# Minibinder mutations against a Straboviridae transglycosylase SLT domain-containing protein

Target sequence: MKYLTVLLLFVSISCSAVHLPDNLSYEQYDNLNYAYHFGQQFNKNGDPRDFEKDEDHLGYIFAAIAFKESSGYENPNLVVYRKNHHAYGMFQNYIKTIRNRLKQAGTPKADSDIIEELLDRSNSAYWSHVELKAWLKVHKGDINKALASYNAGYNWKYKAGQTYSYEVRTIAEYLKSKSIVGKTME

Starting binder sequence: MTLQEQSKALLEEFQATKSAYNIAEVNLFIAKMKLKASGDEGEREALRAEIAALKVKIAALKPKIRDLQAQMEEVRRKMKAAGIPESEEFRRRR

A model of the two together, with the target as the first chain:
């Protein structure tokens, strides 16, 4: 019993490996604060058919995605080669997805122009919002499933998507519990 | 007011002012996106007025942020001279 309890505590310590925003620089804080307000304000001004409610704190989710993807840097200098995939900006937006959406909208852009725009936190947050909103619609407002799909598409049930969703939600709860982002003088 | 009380008040005002700045930047981005998509001249005129007002608000917030940063740096100097440690959050919000 005593050794089993000690082993479980050791395993719990080892399993709590989510990288948390516990030592933010001013730049990281400011960018995560921007992401927080982007999530709140854009959701409030969105389609009234959105399933995500304001009290579900989409602002904390946006700040958590930004932290998970880039640590809150606009140009994280991430070069991750994947076949037919490249990720850029604060939210590490996938260029293929954006290219296809622009083409479908009749406003195609060269990849180099899309990449340059993604180095601006506003444009990166916008495209992250477009993707998350689309998955929230697919999952009828279920934020847990929407976050898993944000990472893994329709393979959201598998480990990679489920892990991503768990980590983002864990970071979001941490940001909220520590009041790290966004105070206003009301 | 003690230096500890001053540092806490300055940190709170700085964070609130940066949040107001970031909210204004978000709203400016949203208004520009709406203007680009709008075909209604009444809506377009309202959006142009909103964009102009947000630009004025952002411009006014910039010197306030700089002034708060200067005040925070002065308080840091005084706390160091008095041997009073600053909070970790106050230190990082330079």
């Amino acid at each position: 019993m005593k050794y089993l309890t000690v082993l479980l505590l050791f395993v719990s310590i080892s399993c709590s490996a989510v990288h948390l925003p516990d030592n933010l620089s001013y730049e990281q804080y400011d960018n995560l604060n921007y992401a927080y307000h982007f999530g709140q304000q854009f959701n409030k001004n969105g389609d009234p058919r959105d399933f995500e409610k304001d009290e579900d704190h989409l602002g904390y989710i946006f700040a958590a995605i930004a932290f998970k993807e880039s640590s809150g840097y606009e140009n994280p200098n991430l070069v991750v080669y994947r076949k037919n995939h490249h990720a850029y900006g604060m939210f590490q937006n996938y260029i293929k997805t954006i290219r296809n959406r622009l083409k479908q909208a009749g406003t195609p852009k060269a990849d180099s122009d899309i990449i340059e725009e993604l180095l601006d936190r506003s444009n990166s947050a916008y495209w992250s919002h477009v993707e998350l909103k689309a998955w929230l619609k697919v999952h009828k407002g279920d934020i847990n499933k929407a976050l898993a799909s944000y990472n893994a598409g329709y393979n959201w049930k598998y480990k990679a998507g489920q892990t991503y969703s768990y980590e983002v939600r864990t970071i979001a709860e941490y940001l909220k519990s520590k009041s790290i982002v966004g105070k206003t003088m009301e | 007011m003690t230096l500890q009380e001053q540092s806490k008040a300055l940190l709170e005002e700085f964070q609130a002012t940066k949040s107001a700045y970031n909210i204004a930047e978000v709203n400016l981005f949203i208004a520009k996106m709406k203007l680009k998509a709008s075909g209604d001249e009444g809506e377009r005129e309202a959006l142009r007025a909103e964009i102009a007002a947000l630009k004025v608000k952002i411009a006014a917030l910039k010197p306030k942020i700089r002034d708060l940063q200067a005040q925070m740096e002065e308080v840091r100097r005084k706390m160091k001279a008095a041997g009073i440690p600053e909070s970790e959050e106050f230190r990082r919000r330079r």

All structures and binding outcomes described here are computed predictions, not laboratory measurements.

## The middle of helix 1

What happens when N22F and F29S enter the starting binder, the initial template? Binder N22 hydrogen-bonds to target D30, N33 and R121 and rests on Y34, while binder F29 lies against target F38, S122 and Y126.

Result: The mutant ranks far worse, with no reliable bound structure. Losing either the polar network or the aromatic packing could be responsible.

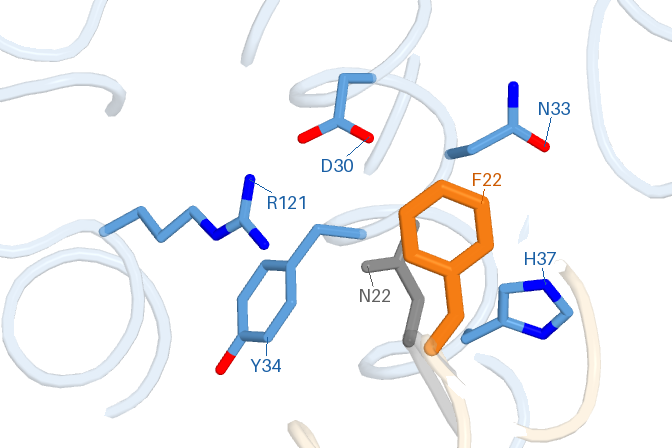
N22F, with the old side chain gray, the new one orange, and target D30, N33, Y34 and R121 blue. Throughout, dashed lines are the polar contacts of just the one model drawn; only those that persist from model to model count as bonds in the text.

What does F29R do alone, putting a long, charged side chain where the ring meets target F38, S122 and Y126?

Result: Computed binding goes down sharply, and the binder's placement becomes uncertain. In this template, arginine seems a poor substitute for a ring on this largely aromatic patch.

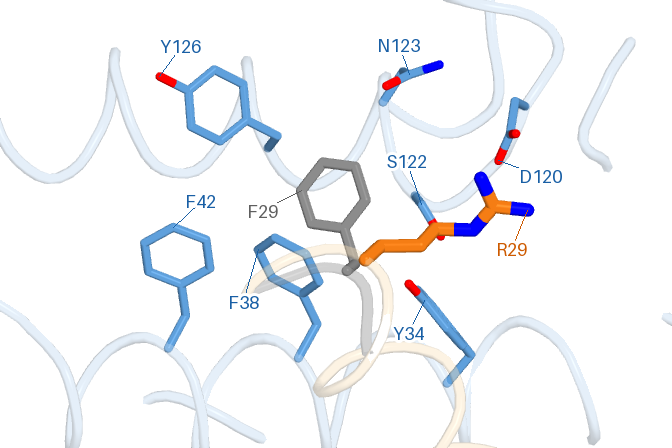
F29R laid onto the template's pose, near target F38, S122, N123 and Y126.

How do A16Y and N22R fare together? Binder A16 touches target T184 and M185, and binder N22 bonds to target D30, N33 and R121.

Result: This is a much poorer predicted binder, without a dependable pose. Arginine may be repelled by target R121, or tyrosine may crowd the target loop; the pair leaves the cause open.

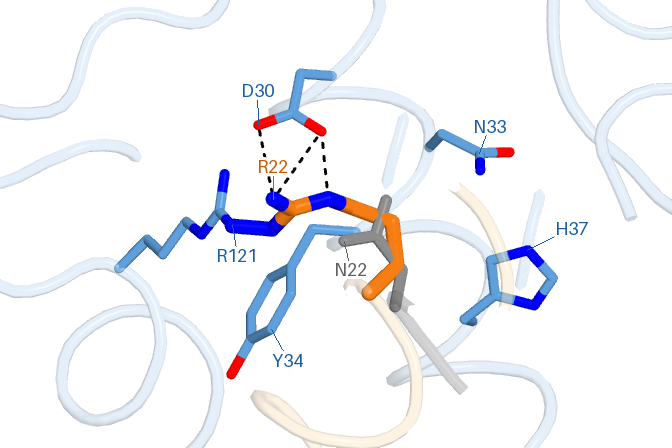
N22R among target D30, N33, Y34, H37 and R121.

Binder E25 leans on target Y34 and forms a salt bridge with R121. What follows from E25L?

Result: The mutant ranks far worse, and its contacts cannot be assigned reliably. Leucine has no polar tip, which may matter beside a tyrosine hydroxyl and an arginine.

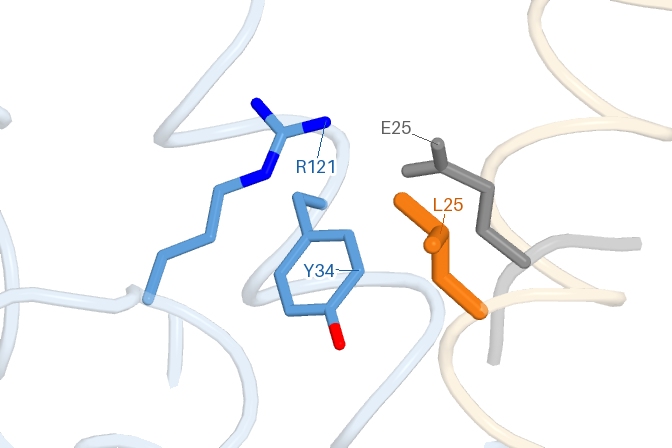
E25L beside target Y34 and R121.

## Along the binding face of helix 1

How does S19K compare with the template? Binder S19 sits against target H37 and hydrogen-bonds to N33, H37 and the K183 backbone.

Result: Computed binding goes down. K19 only grazes target T184 and M185. Binder A16 loses target M185 and binder K18 loses its bond to target Y26, although binder R92 gains a backbone bond to that tyrosine. Lysine is probably too long to reproduce serine's close hydrogen bonds.

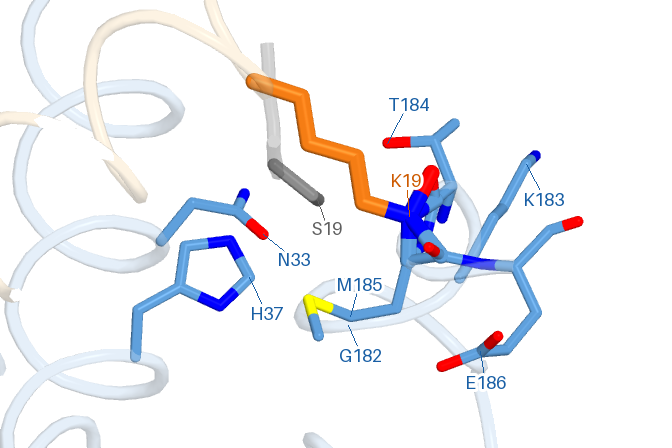
S19K near target N33, H37, K183, T184 and M185.

What if E25L is paired with F29Q? Binder E25 contacts target Y34 and R121, and binder F29 covers target F38, S122 and Y126.

Result: The pair ranks far worse and yields no trustworthy complex. E25L alone already causes a large drop, so this says little about glutamine at position 29.

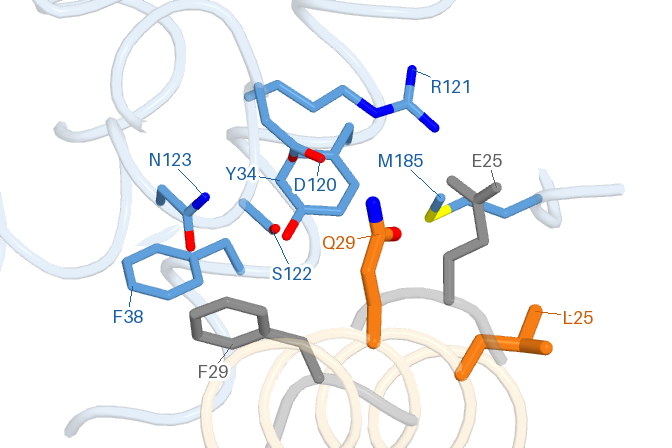
F29Q and E25L with target Y34, F38, R121, S122 and N123.

Binder K18 lies along target Y26 and D30, hydrogen-bonding to the first and forming a salt bridge with the second. What is the effect of K18E?

Result: Computed binding goes down steeply, leaving no well-defined pose. The likely reason is that an attraction to target D30 becomes a repulsion between two acids.

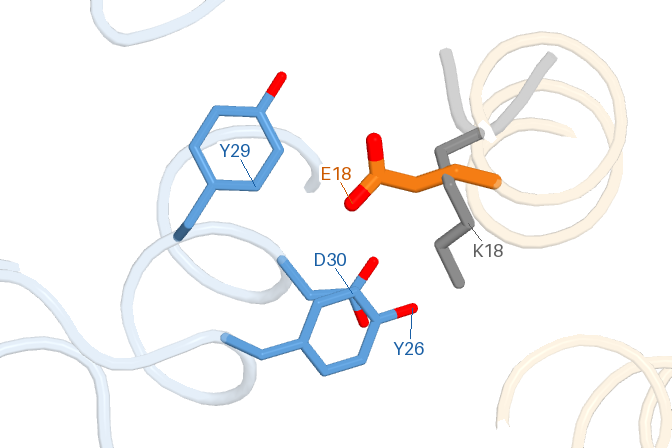
K18E beside target Y26, Y29 and D30.

Where does a mutant with V26D and I30E rank? Binder V26 nestles among target Y34, H37, F38 and Q41, and binder I30 meets target Q41 and F42.

Result: It ranks far worse and cannot be placed with confidence. Carboxylates are costly to strip of water against such an aromatic surface, which may explain the drop, though neither mutation is tested alone.

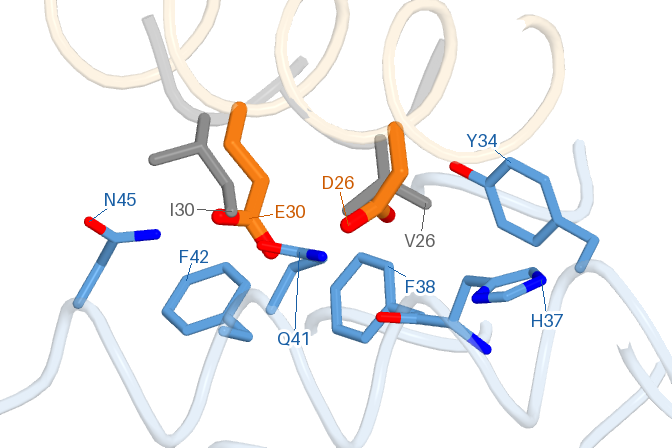
V26D and I30E laid onto the template's pose, facing target Y34, H37, F38, Q41 and F42.

## The C-terminal tail and polar sites on helix 1

What comes of A20E with R94I? Binder A20, in helix 1, has no consistent target contact, and R94, in the tail, only brushes target Y26.

Result: The mutant is a better predicted binder and becomes the template, carrying both mutations forward. Neither new residue holds a steady contact, and binder E25 loses its salt bridge to target R121. The contacts do not explain the gain.

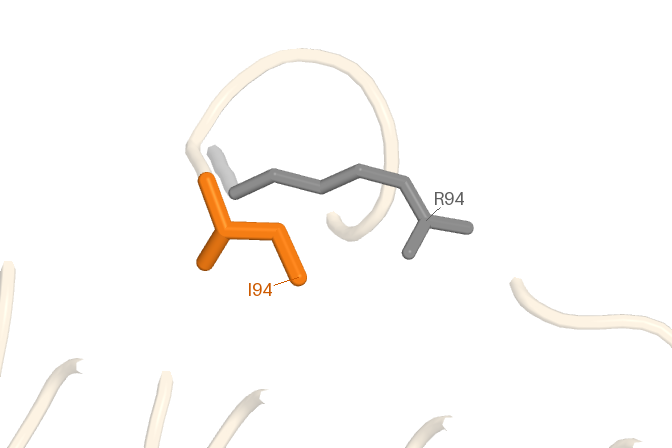
R94I, with no target residue near enough to be drawn.

Binder E25 now makes only slight contact with target Y34. How does E25W fare?

Result: It ranks far worse, with no credible bound arrangement. Together with E25L, this suggests that hydrophobic side chains suit the position poorly, however light the existing contact looks.

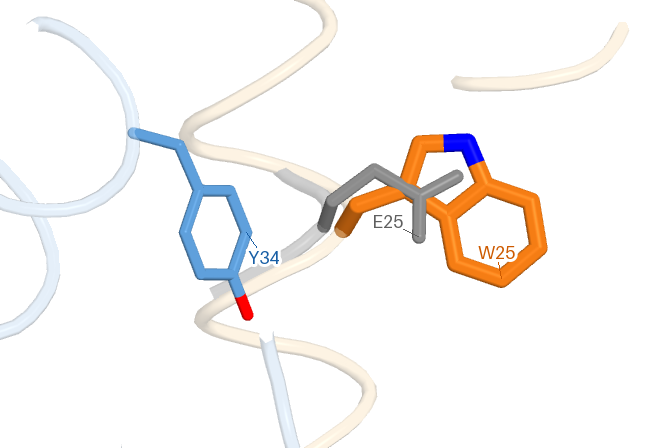
E25W laid onto the template's pose, next to target Y34.

What does S19K do in this template, where binder S19 hydrogen-bonds to target N33 and the K183 backbone?

Result: The mutant is a far poorer predicted binder. K19 rests on target H37 and T184 without those bonds. Binder E25 regains its salt bridge to target R121, while binder E89 loses one to target K183. Again, the site appears to favor a small hydrogen-bonding residue.

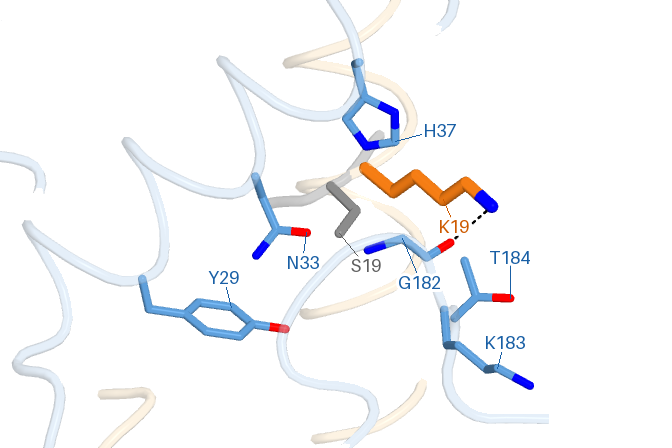
S19K among target N33, H37, K183 and T184.

What about E25Q, which swaps the acid skimming target Y34 for an amide of similar size?

Result: Computed binding is about unchanged, and the template keeps E25. Q25 touches target Y34 just as lightly, and binder E89 loses its salt bridge to target K183. Set against leucine and tryptophan, glutamine suggests that polarity and shape matter more here than charge.

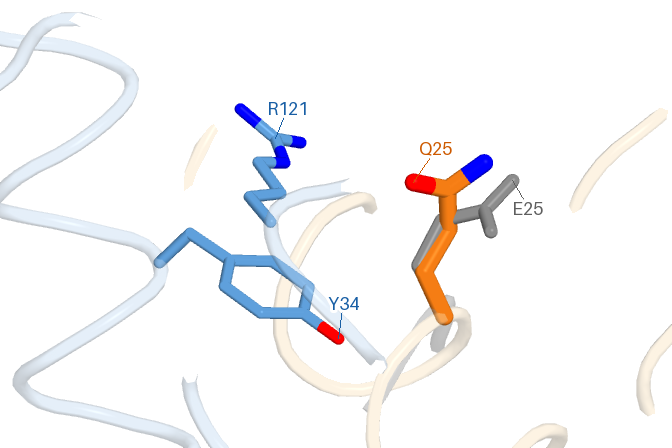
E25Q beside target Y34 and R121.

In the binder's tail, R93 hydrogen-bonds to the backbone of target L24 and lies against Y29. What changes with R93I?

Result: Computed binding goes up, and R93I joins the template. I93 gives up the hydrogen bond but stays on target Y29. Binder Q15 gains packing and a hydrogen bond with target K183, and binder K18 gains packing on target D30. A compact hydrophobic group may suit the tyrosine ring better than a flexible, charged one.

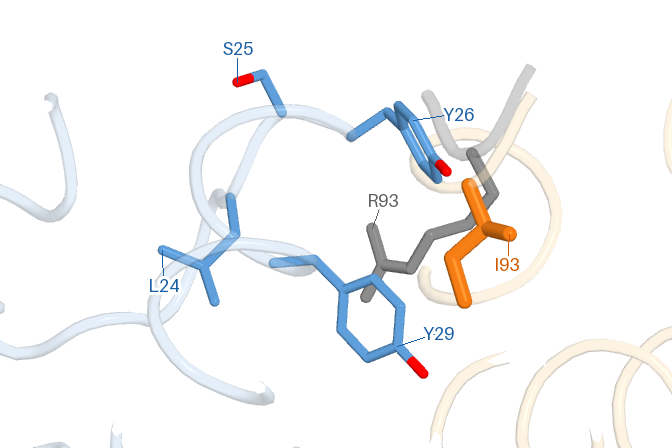
R93I near target L24, S25, Y26 and Y29.

## Helix 1 and its flanks

How does K18N rank? Binder K18 hydrogen-bonds to target Y26 and meets D30 through both packing and a salt bridge.

Result: It ranks better and becomes the template. N18 hydrogen-bonds to target D30 and N33 and rests on Y29. Binder F14 also reaches target Y29, and Q69 and E73 of binder helix 2 engage target Y26, though binder Q15 loses its bond to target K183. The short, neutral amide plausibly satisfies D30 without the repulsion expected of glutamate, while letting its neighbors approach the tyrosines.

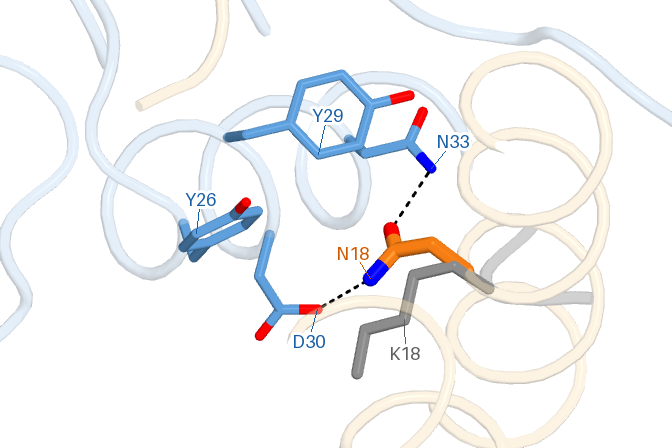
K18N with target Y26, Y29, D30 and N33.

Binder I23 sits against target H37. What is the effect of I23E?

Result: The mutant ranks about the same, so I23 stays. E23 hardly reaches target H37. Binder S19 and E73 lose packing on target H37 and Y26, respectively, while binder Q15 gains a bond to the target I180 backbone. Position 23 is probably peripheral enough for an acid to remain in water.

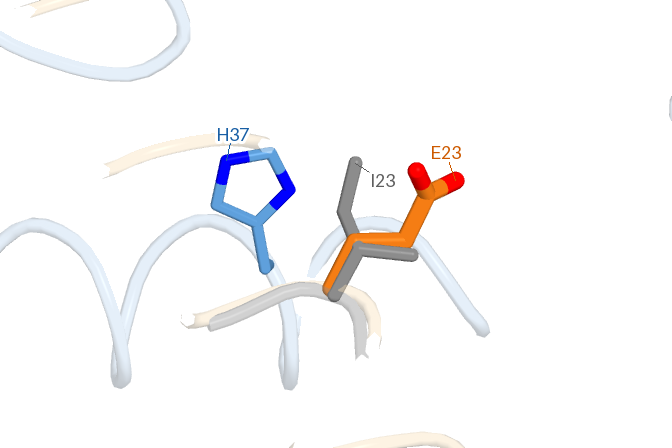
I23E next to target H37.

What happens with F29K, now that binder F29 contacts target F38, S122, N123 and Y126?

Result: Computed binding holds roughly level, and the template retains F29. K29 lies against target S122 and hydrogen-bonds to N123, perhaps offsetting the lost aromatic contacts. The contrast with F29R could reflect the different side chain or the different template.

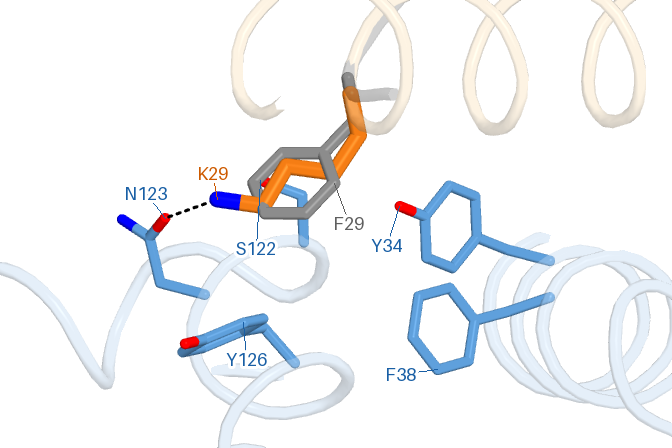
F29K facing target F38, S122, N123 and Y126.

How do Q15E and Y21D fare together? Binder Q15 rests on target K183, and binder Y21 makes glancing contact with target D30 and R121.

Result: The mutant is a comparable predicted binder, and neither mutation is kept. E15 adds a salt bridge to its packing on target K183, and binder N22 gains a bond to the target Y34 backbone. However, like charges now sit close: binder D21 by target D30, and binder K62 by target R121. These effects may cancel.

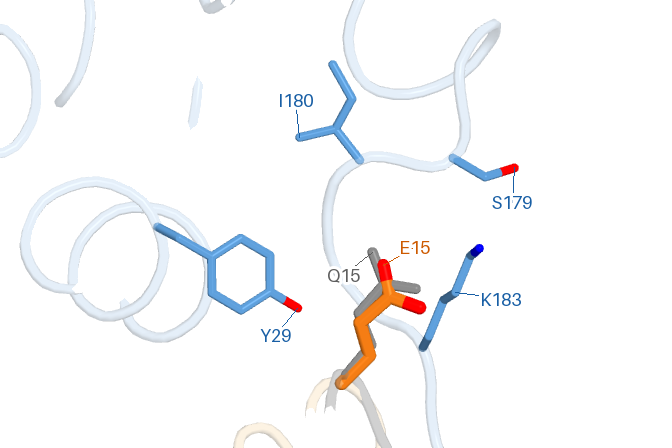
Q15E near target Y29, S179, I180 and K183.

## What the target wants at its interface

The best design carries K18N, A20E, R93I and R94I. It ranks far better than the start, and its interface is predicted with confidence.

Final binder sequence: MTLQEQSKALLEEFQATNSEYNIAEVNLFIAKMKLKASGDEGEREALRAEIAALKVKIAALKPKIRDLQAQMEEVRRKMKAAGIPESEEFRRII

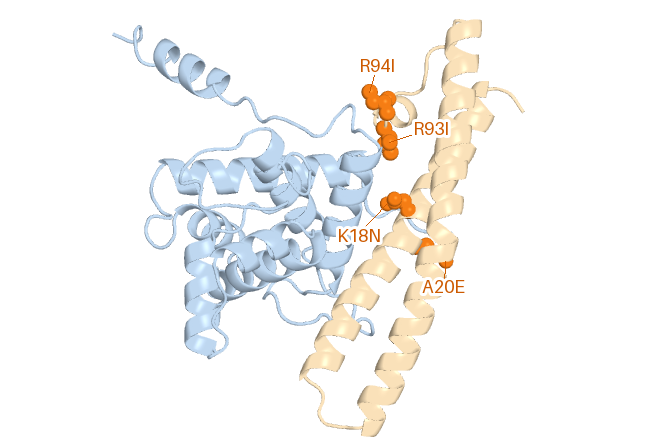
The whole final complex, with the target pale blue, the binder pale orange, and side chains that differ from the start as orange spheres.

The predictions favor a helix with short polar side chains at binder positions 18, 19 and 22. Asparagine, serine and asparagine there share hydrogen bonds with target D30, N33, H37, R121 and the K183 backbone. Position 25 does best with glutamate or glutamine beside target Y34.

Hydrophobic packing flanks this polar center. Binder V26, F29, I30 and M33 cover target Y34, H37, F38, Q41 and Y126, although evidence for positions 26 and 30, as for 22, comes only from paired mutations. On the other side, binder F14 and I93 meet target Y26 and Y29, helix 2 adds contacts with Y26, and binder A16 fits against target T184 and M185. In the tail, binder R92 and I94 form backbone hydrogen bonds with the target loop around L24.

The predictions disfavor glutamate at binder position 18, lysine at 19, and leucine or tryptophan at 25. Bulky residues at 22 and acids at both 26 and 30 also appear only in mutants that rank far worse. Charge is tolerated in places, since the best design accepts either E23 or K29 with little computed change, but arginine at 29 fares badly in the starting binder.